User: The target is heat shock protein 15 from Pseudomonadota.

Target sequence: MEKNDGVRLDRWLWSARFFKTRQNAADAVRSGRVLINEQRTKPAKTVRTGDKLQIRKAAFRYLIEVTVLTEKRVGPAIAASLYRESDESLQARRTLQEQMKAQRSSTRIQKGRPSKRDRRLIERLHGRGH

Starting nanobody, numbered sequentially: EVQLVESGGGLVQAGGSLRLSCAASGSNISLNNMRWYRQAPGKQRELVASIWYDGGTRYVDSVKGRFTISRDNAENTLYLQMNSLKPEDTAVYYCWDLDISAGLIDYWGQGTQVTVSS

Predicted structure:
């Protein structure tokens, strides 16, 4: 039986540590936060080496090419070798990280406990809650 | 059994060049993803350069344009050509090999010292 030529997208995303659980990966695919070869897809879509993925995770976007298939969740060093991220993706994430770091520094101007207003601002930076 | 042996390190003046080698045995490196890492005293090991099975490469910003990762499949050897060396490049350099056919088992060499004097 010759059926070893791919891995489910939700499984691969979990294996490569883009999501903490397979459920989270499947939810991201269903909601359109993960595209394969520029198209919306389903969690059960078979992924092969060479496939291009666009992954939205929190505030970040990853543009990657799948290089290694596995169904096992691996450690971070090996996970980073399962794909090759584009220079565009890396640069955009670094810029956003520096922007978010600068925003957090500007909200801590004085010593002491943060005010209710500061807590509201911090919550907006970490999520959508008002 | 996979073994990785680094060589080519040494003492060099700033602005100089070195070529590191990583001779592999027990693994066909042409089929693998491989990397060079480095670790300066008191610091965490950091990625320097990567090469994928298809020949694609990636470098950290601090070494772009100065370092070149490559491999020679006939000699089963990974290289790091290091030009325009700076004192900040002083570290132990490690070869890393991901053996995909062995079920995603990674291997490390023992390292080679590079010291760049000002």
């Amino acid at each position: 039986m010759e059926k070893n030529d791919g891995v489910r997208l939700d499984r691969w995303l979990w294996s490569a540590r883009f999501f903490k659980t397979r459920q989270n990966a499947a939810d991201a695919v269903r909601s359109g936060r993960v595209l394969i070869n520029e198209q919306r897809t389903k969690p059960a879509k078979t992924v092969r080496t060479g496939d291009k993925l666009q992954i939205r995770k929190a505030a970040f976007r990853y543009l990657i090419e799948v290089t290694v298939l596995t169904e096992k969740r691996v450690g971070p060093a090996i996970a980073a070798s399962l794909y090759r991220e584009s220079d565009e993706s890396l640069q955009a994430r670094r810029t956003l990280q520096e922007q978010m770091k600068a925003q957090r520094s500007s909200t801590r101007i004085q010593k002491g406990r943060p005010s209710k207003r500061d807590r509201r601002l911090i919550e907006r930076l970490h999520g959508r809650g008002h | 059994e996979v073994q990785l042996v680094e060589s080519g390190g040494g003492l060099v003046q700033a602005g100089g060049s070195l070529r590191l080698s990583c001779a592999a045995s027990g693994s066909n490196i042409s089929l693998n993803n491989m990397r060079w890492y480095r670790q300066a005293p008191g610091k965490q090991r950091e990625l320097v350069a990567s090469i994928w099975y298809d020949g694609g490469t990636r470098y950290v910003d601090s070494v772009k344009g100065r370092f070149t990762i490559s491999r020679d499949n006939a000699e089963n050897t990974l290289y790091l050509q290091m030009n325009s060396l700076k004192p900040e490049d002083t570290a132990v350099y490690y070869c890393w090999d991901l053996d995909i056919s062995a079920g995603l088992i990674d291997y490390w060499g023992q390292g080679t010292q590079v010291t760049v004097s000002s």

Model: All structures here are computed, and each effect on binding is inferred from the modelled interface, not measured.

User: What do the nanobody replacements Y53L, L98Y and L104K do?

Model: Predicted affinity decreases sharply. Originally Y53 rests on target T67, L98 on target I78, and L104 on target T70 and L82. The mutant has no reliable placement, perhaps because a bulky ring and a charge suit the leucines' nonpolar contacts poorly. The starting design remains the template for further replacements.

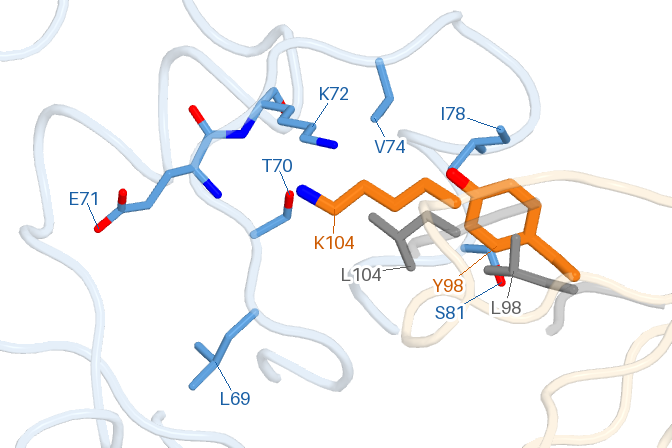
L104K and L98Y overlaid on the earlier pose near target T70 and I78, with old side chains gray, new ones orange and target residues blue. These views use one predicted model apiece and draw its polar contacts as dashes; the discussion ignores those that don't recur across predictions.

User: What about Y53I with G56W?

Model: The modelled interaction gets stronger, and this becomes the template. In CDR2, I53 gives up the contact with target T67, but W56 lies against target R84, which glycine only grazed. An indole suits arginine's flat, charged end, so W56 is the likelier contributor.

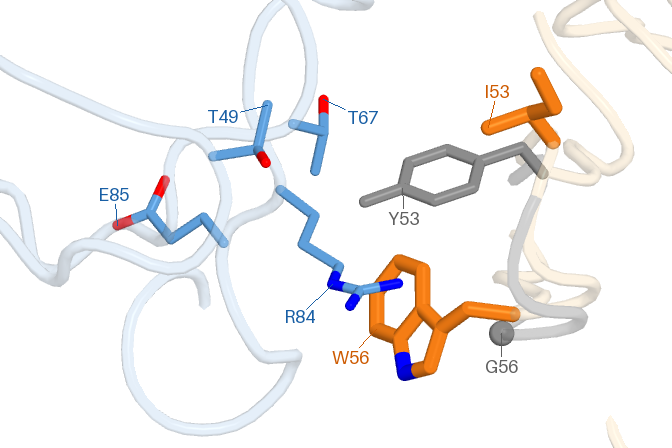
G56W and Y53I with target T67 and R84.

User: And W52Q, R58Q and A102G?

Model: These are predicted to be harmless, ranking about level, and the template stays. Q52 trades packing on target T67 and R84 for a hydrogen bond to R84. Q58 keeps arginine's bond to the target E85 backbone and exchanges contact with target L90 for a bond to target D87. Position 102 makes no lasting contact either way.

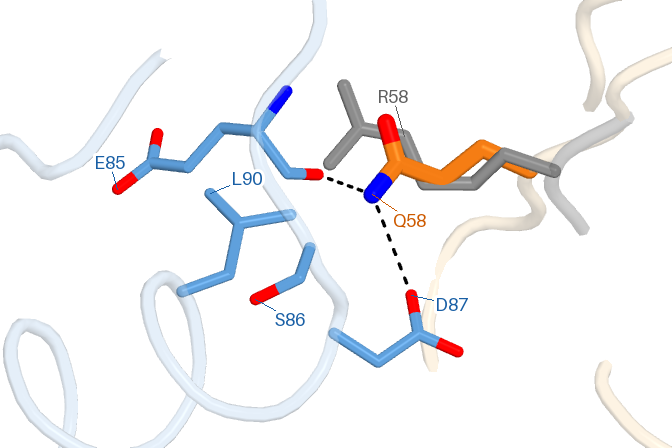
R58Q with target E85, D87 and L90.

User: How do W96V, I100V and D106G fare?

Model: They rank far worse, with no dependable pose. In the template's CDR3, I100 meets target V68, D106 meets target I78, and W96 brushes target I78 and S81. Shrinking all three probably leaves this patch poorly covered.

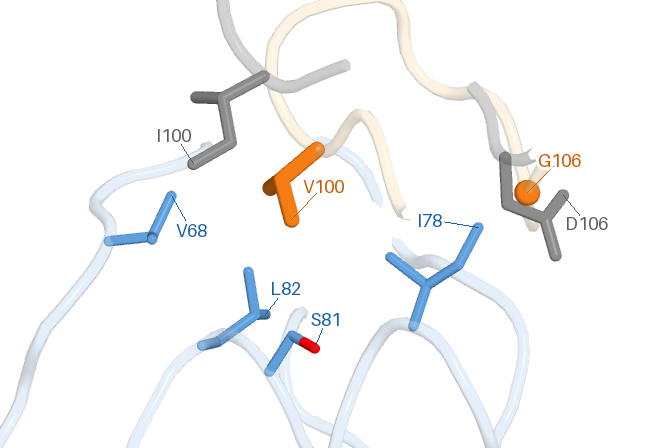
I100V and D106G overlaid on the earlier pose near target V68 and I78.

User: Next, R35Y, W56S and W96K?

Model: The combination is expected to hurt badly, and its binding position is unresolved. It removes the arginine that hydrogen-bonds to target S81 and the A77 backbone, along with the ring on target R84 and the one near target I78. Any of these losses could matter.

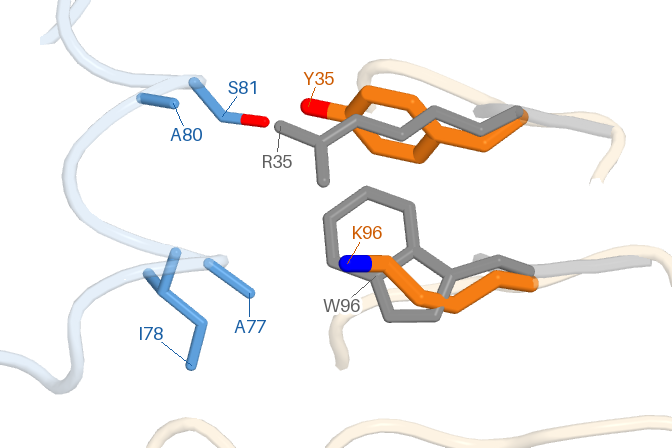
R35Y and W96K overlaid on the earlier pose near target A77, I78 and S81.

User: What happens with D54Q, L98I and G103L?

Model: The modelled interaction gets much weaker, leaving no trustworthy pose. Neutral glutamine cannot reproduce D54's salt bridge with target R84. Isoleucine may also fit target I78 differently, and leucine may crowd the spot where G103 skims target K72.

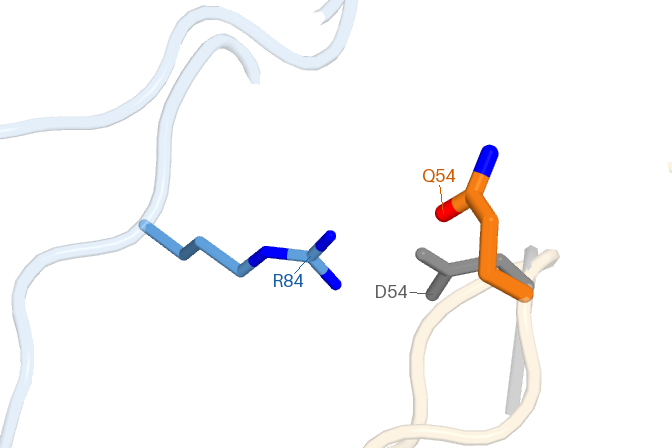
D54Q overlaid on the earlier pose near target R84.

User: And R58I, L98I and L104S?

Model: Predicted affinity decreases steeply, and the nanobody finds no convincing position. Isoleucine's side chain cannot hydrogen-bond to the target E85 backbone as R58 does. Serine offers little to replace L104's packing on target T70, I78 and L82, and the L98 contact with target I78 is altered too.

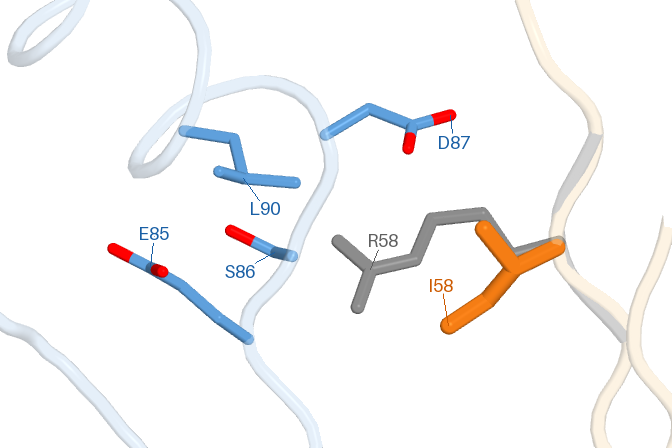
R58I overlaid on the earlier pose near target E85 and L90.

User: What about N28I, W56G and D106E?

Model: This mutant ranks far worse. G56 hardly reaches target R84, and binder W52 loses target T67. E106 only grazes target A77, whereas D106 lay against target I78. Position 28 stays out of steady contact. The result fits a useful role for W56, without isolating it.

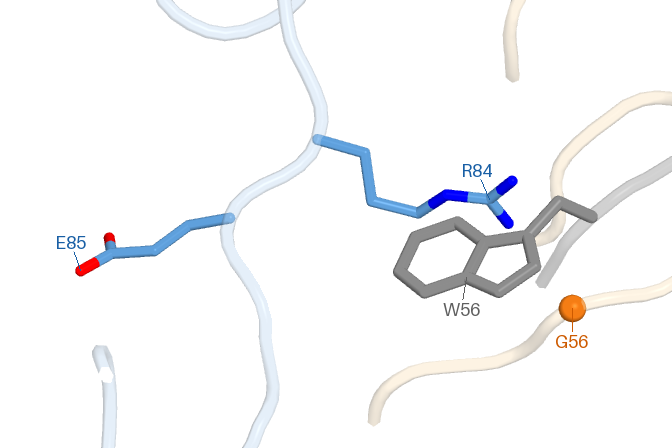
W56G with target R84 and E85.

User: How about R58L with W96D?

Model: The pair is predicted to be very harmful, with no credible pose. Leucine cannot supply R58's side-chain bond to the target E85 backbone, and aspartate would put a charge beside nonpolar target I78. Either could be responsible.

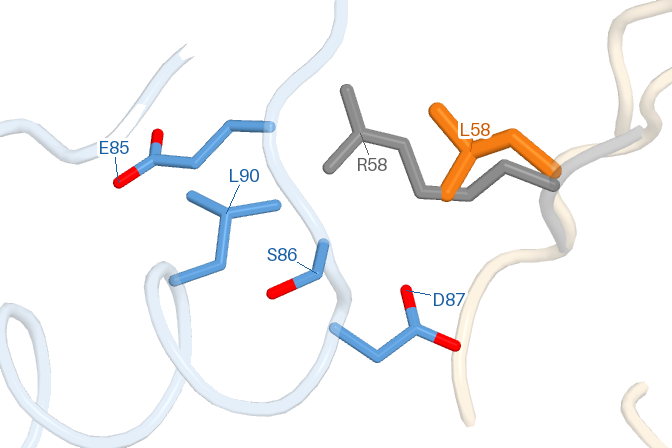
R58L overlaid on the earlier pose near target E85 and L90.

User: What do I53Y, R58Q and D106E do?

Model: Predicted affinity increases, and all three enter the template. The restored Y53 rests on target T67 and hydrogen-bonds to its backbone, where isoleucine made no lasting contact. Q58 lets go of target L90 but bonds to both target D87 and the E85 backbone. E106 keeps the contact with target I78, and binder W96 settles against target A77 and I78. The credit cannot be divided.

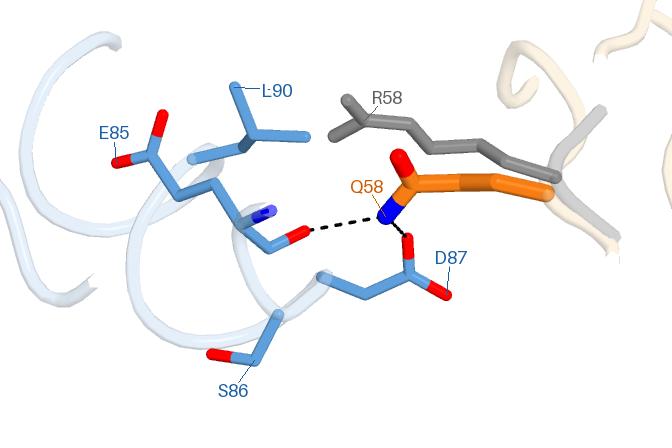
R58Q with target E85, D87 and L90.

User: And Y53F, L98Y and L104F?

Model: They rank much worse, and the nanobody docks differently. F53 leaves target T67 for a patch around target I55 and R56. Y98 and F104 abandon target I78 for a surface including target L63 and S86. The rings touch many residues, but may fit the original site poorly.

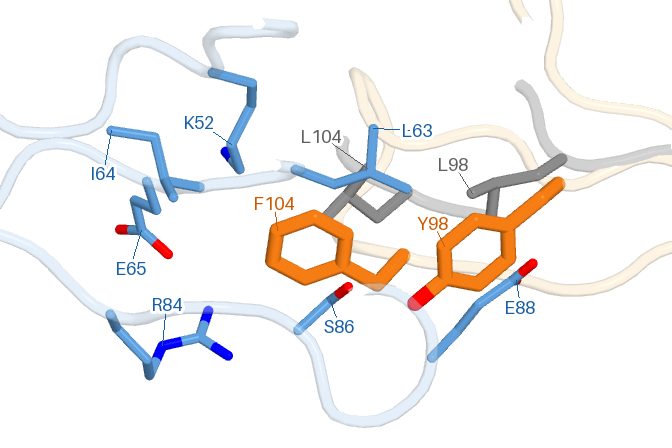
L104F and L98Y near target L63, R84 and S86, with the old binder overlaid on the new pose.

User: What about W52F and W56V?

Model: The modelled interaction gets weaker. F52 still meets target T67 and R84, and V56 still meets R84, but smaller side chains presumably cover them less fully. Binder Q58 also loses its bond to target D87.

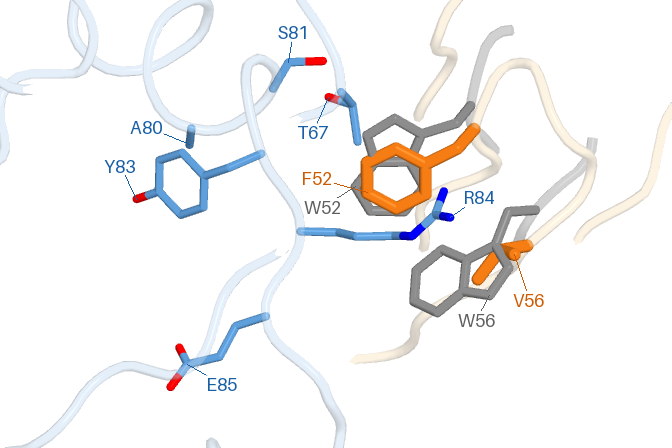
W52F and W56V with target T67 and R84.

User: Next, N33G, Y59Q and I100N?

Model: These are expected to hurt a great deal. In CDR1, glycine drops N33's hydrogen bonds to the side chain and backbone of target S81. Polar N100 scarcely reaches target V68, and binder W96 loses its packing. New bonds from binder R35 and W52 apparently cannot compensate. Position 59 has no steady contact before or after.

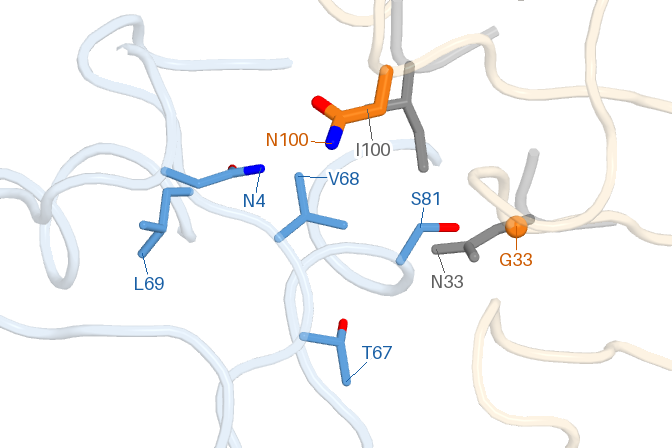
N33G and I100N with target S81 and V68.

User: How do Y53F, D54R and L104Y fare?

Model: Predicted affinity decreases greatly, and the pose is uncertain. D54R would turn a salt bridge with target R84 into a meeting of positive charges. F53 lacks the hydroxyl that probably bonds to the target T67 backbone, and tyrosine may be too large for L104's place against target T70, I78 and L82.

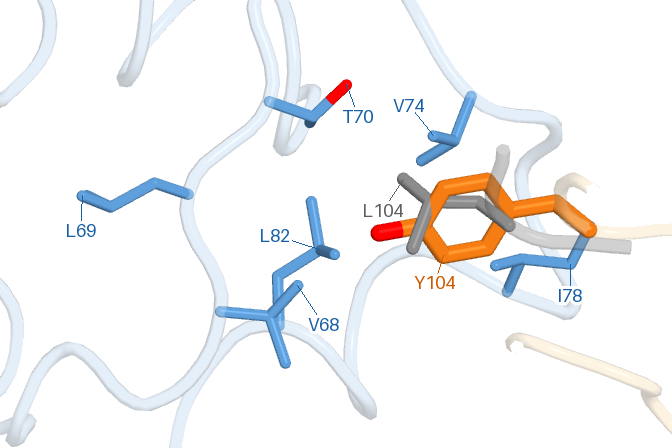
L104Y with target T70, I78 and L82.

User: And W56G, Q58K and E106D?

Model: The mutant ranks far worse and has no reliable placement. The ring on target R84 is gone, lysine may not reproduce Q58's bonds to target E85 and D87, and the acid beside target I78 is shorter. Earlier templates accommodated D106, so the CDR2 replacements seem likelier causes.

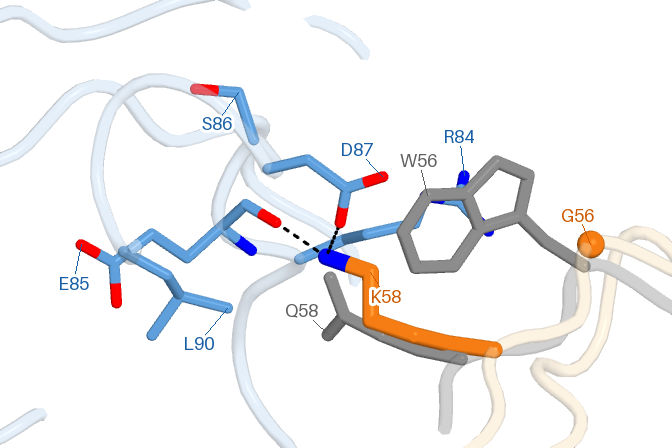
Q58K and W56G with target R84, E85 and D87.

User: What happens with N33D, Y53G and L98V?

Model: The modelled interaction becomes far weaker, with no settled pose. Aspartate lacks the amide donor N33 can offer target S81, glycine removes the ring on target T67, and valine has less reach toward target I78.

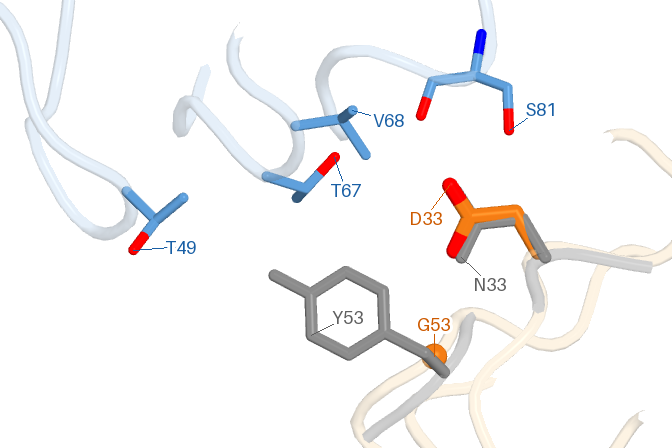
N33D and Y53G overlaid on the earlier pose near target S81 and T67.

User: What about Y53A and G103Q?

Model: They are predicted to be harmful. A53 loses both the packing and the hydrogen bond at target T67. Q103 gains a backbone hydrogen bond with target K72, and binder W52 picks up target S81 and Y83, but these seem not to repay the loss.

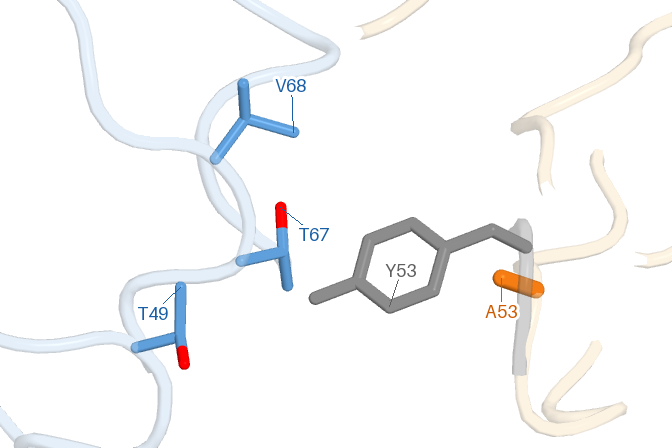
Y53A with target T67.

User: And L31V, Y59N and A102G?

Model: These are expected to help, and they join the template. None of the three positions touches the target steadily, before or after, so direct contacts do not explain the gain. Binder G103 gains a backbone hydrogen bond with target K72 while L104 loses target L82, possibly reflecting a shift in CDR3.

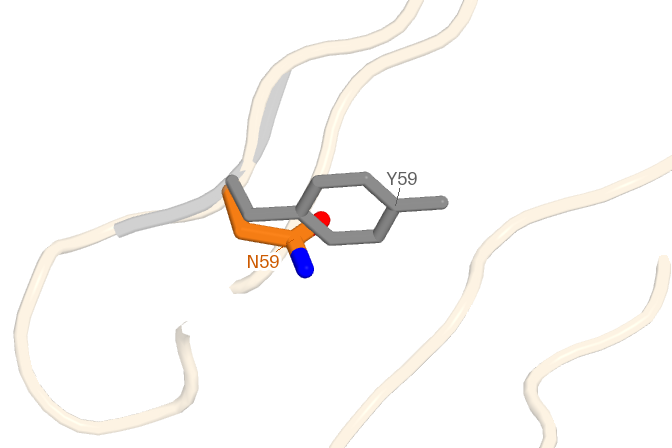
Y59N, with no target residue close enough to be drawn.

User: Which design is best overall?

Model: The one just formed, carrying L31V, G56W, R58Q, Y59N, A102G and D106E. It ranks far better than the start, and its interface is confidently predicted.

Final sequence: EVQLVESGGGLVQAGGSLRLSCAASGSNISVNNMRWYRQAPGKQRELVASIWYDGWTQNVDSVKGRFTISRDNAENTLYLQMNSLKPEDTAVYYCWDLDISGGLIEYWGQGTQVTVSS

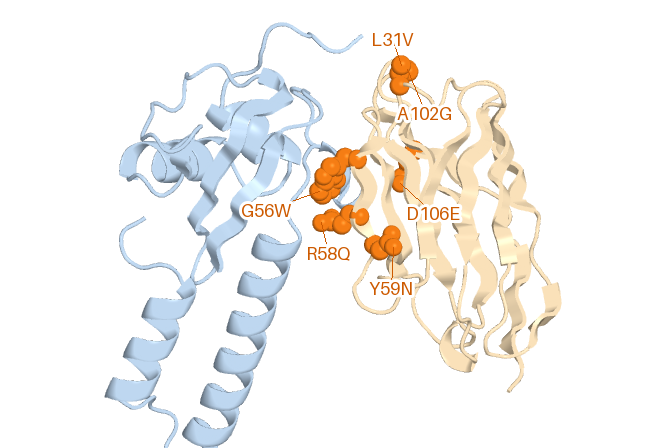
The final complex, with the target pale blue, the binder pale orange and side chains that differ from the start as orange spheres.

User: What does this target want from a binder?

Model: The predictions favor large aromatics and an acid around target R84, supplied by binder W52, W56 and D54, with binder Y53 on target T67. Binder position 58 suits a polar side chain, glutamine or arginine, that bonds to the target E85 backbone. Framework residues D61 and K64 add salt bridges to target R94 and D87.

Around target A77 and S81, they favor hydrogen bonds from binder N33 and R35. Target V68, T70 and I78 suit the nonpolar CDR3 residues W96, L98, I100 and L104, with E106 alongside.

The predictions argue against shrinking the CDR2 tryptophans together, losing the acid at 54, placing aliphatic residues at 58, or changing the size, shape or polarity of those nonpolar CDR3 residues. Since every mutant combines replacements, these preferences for single positions remain inferences.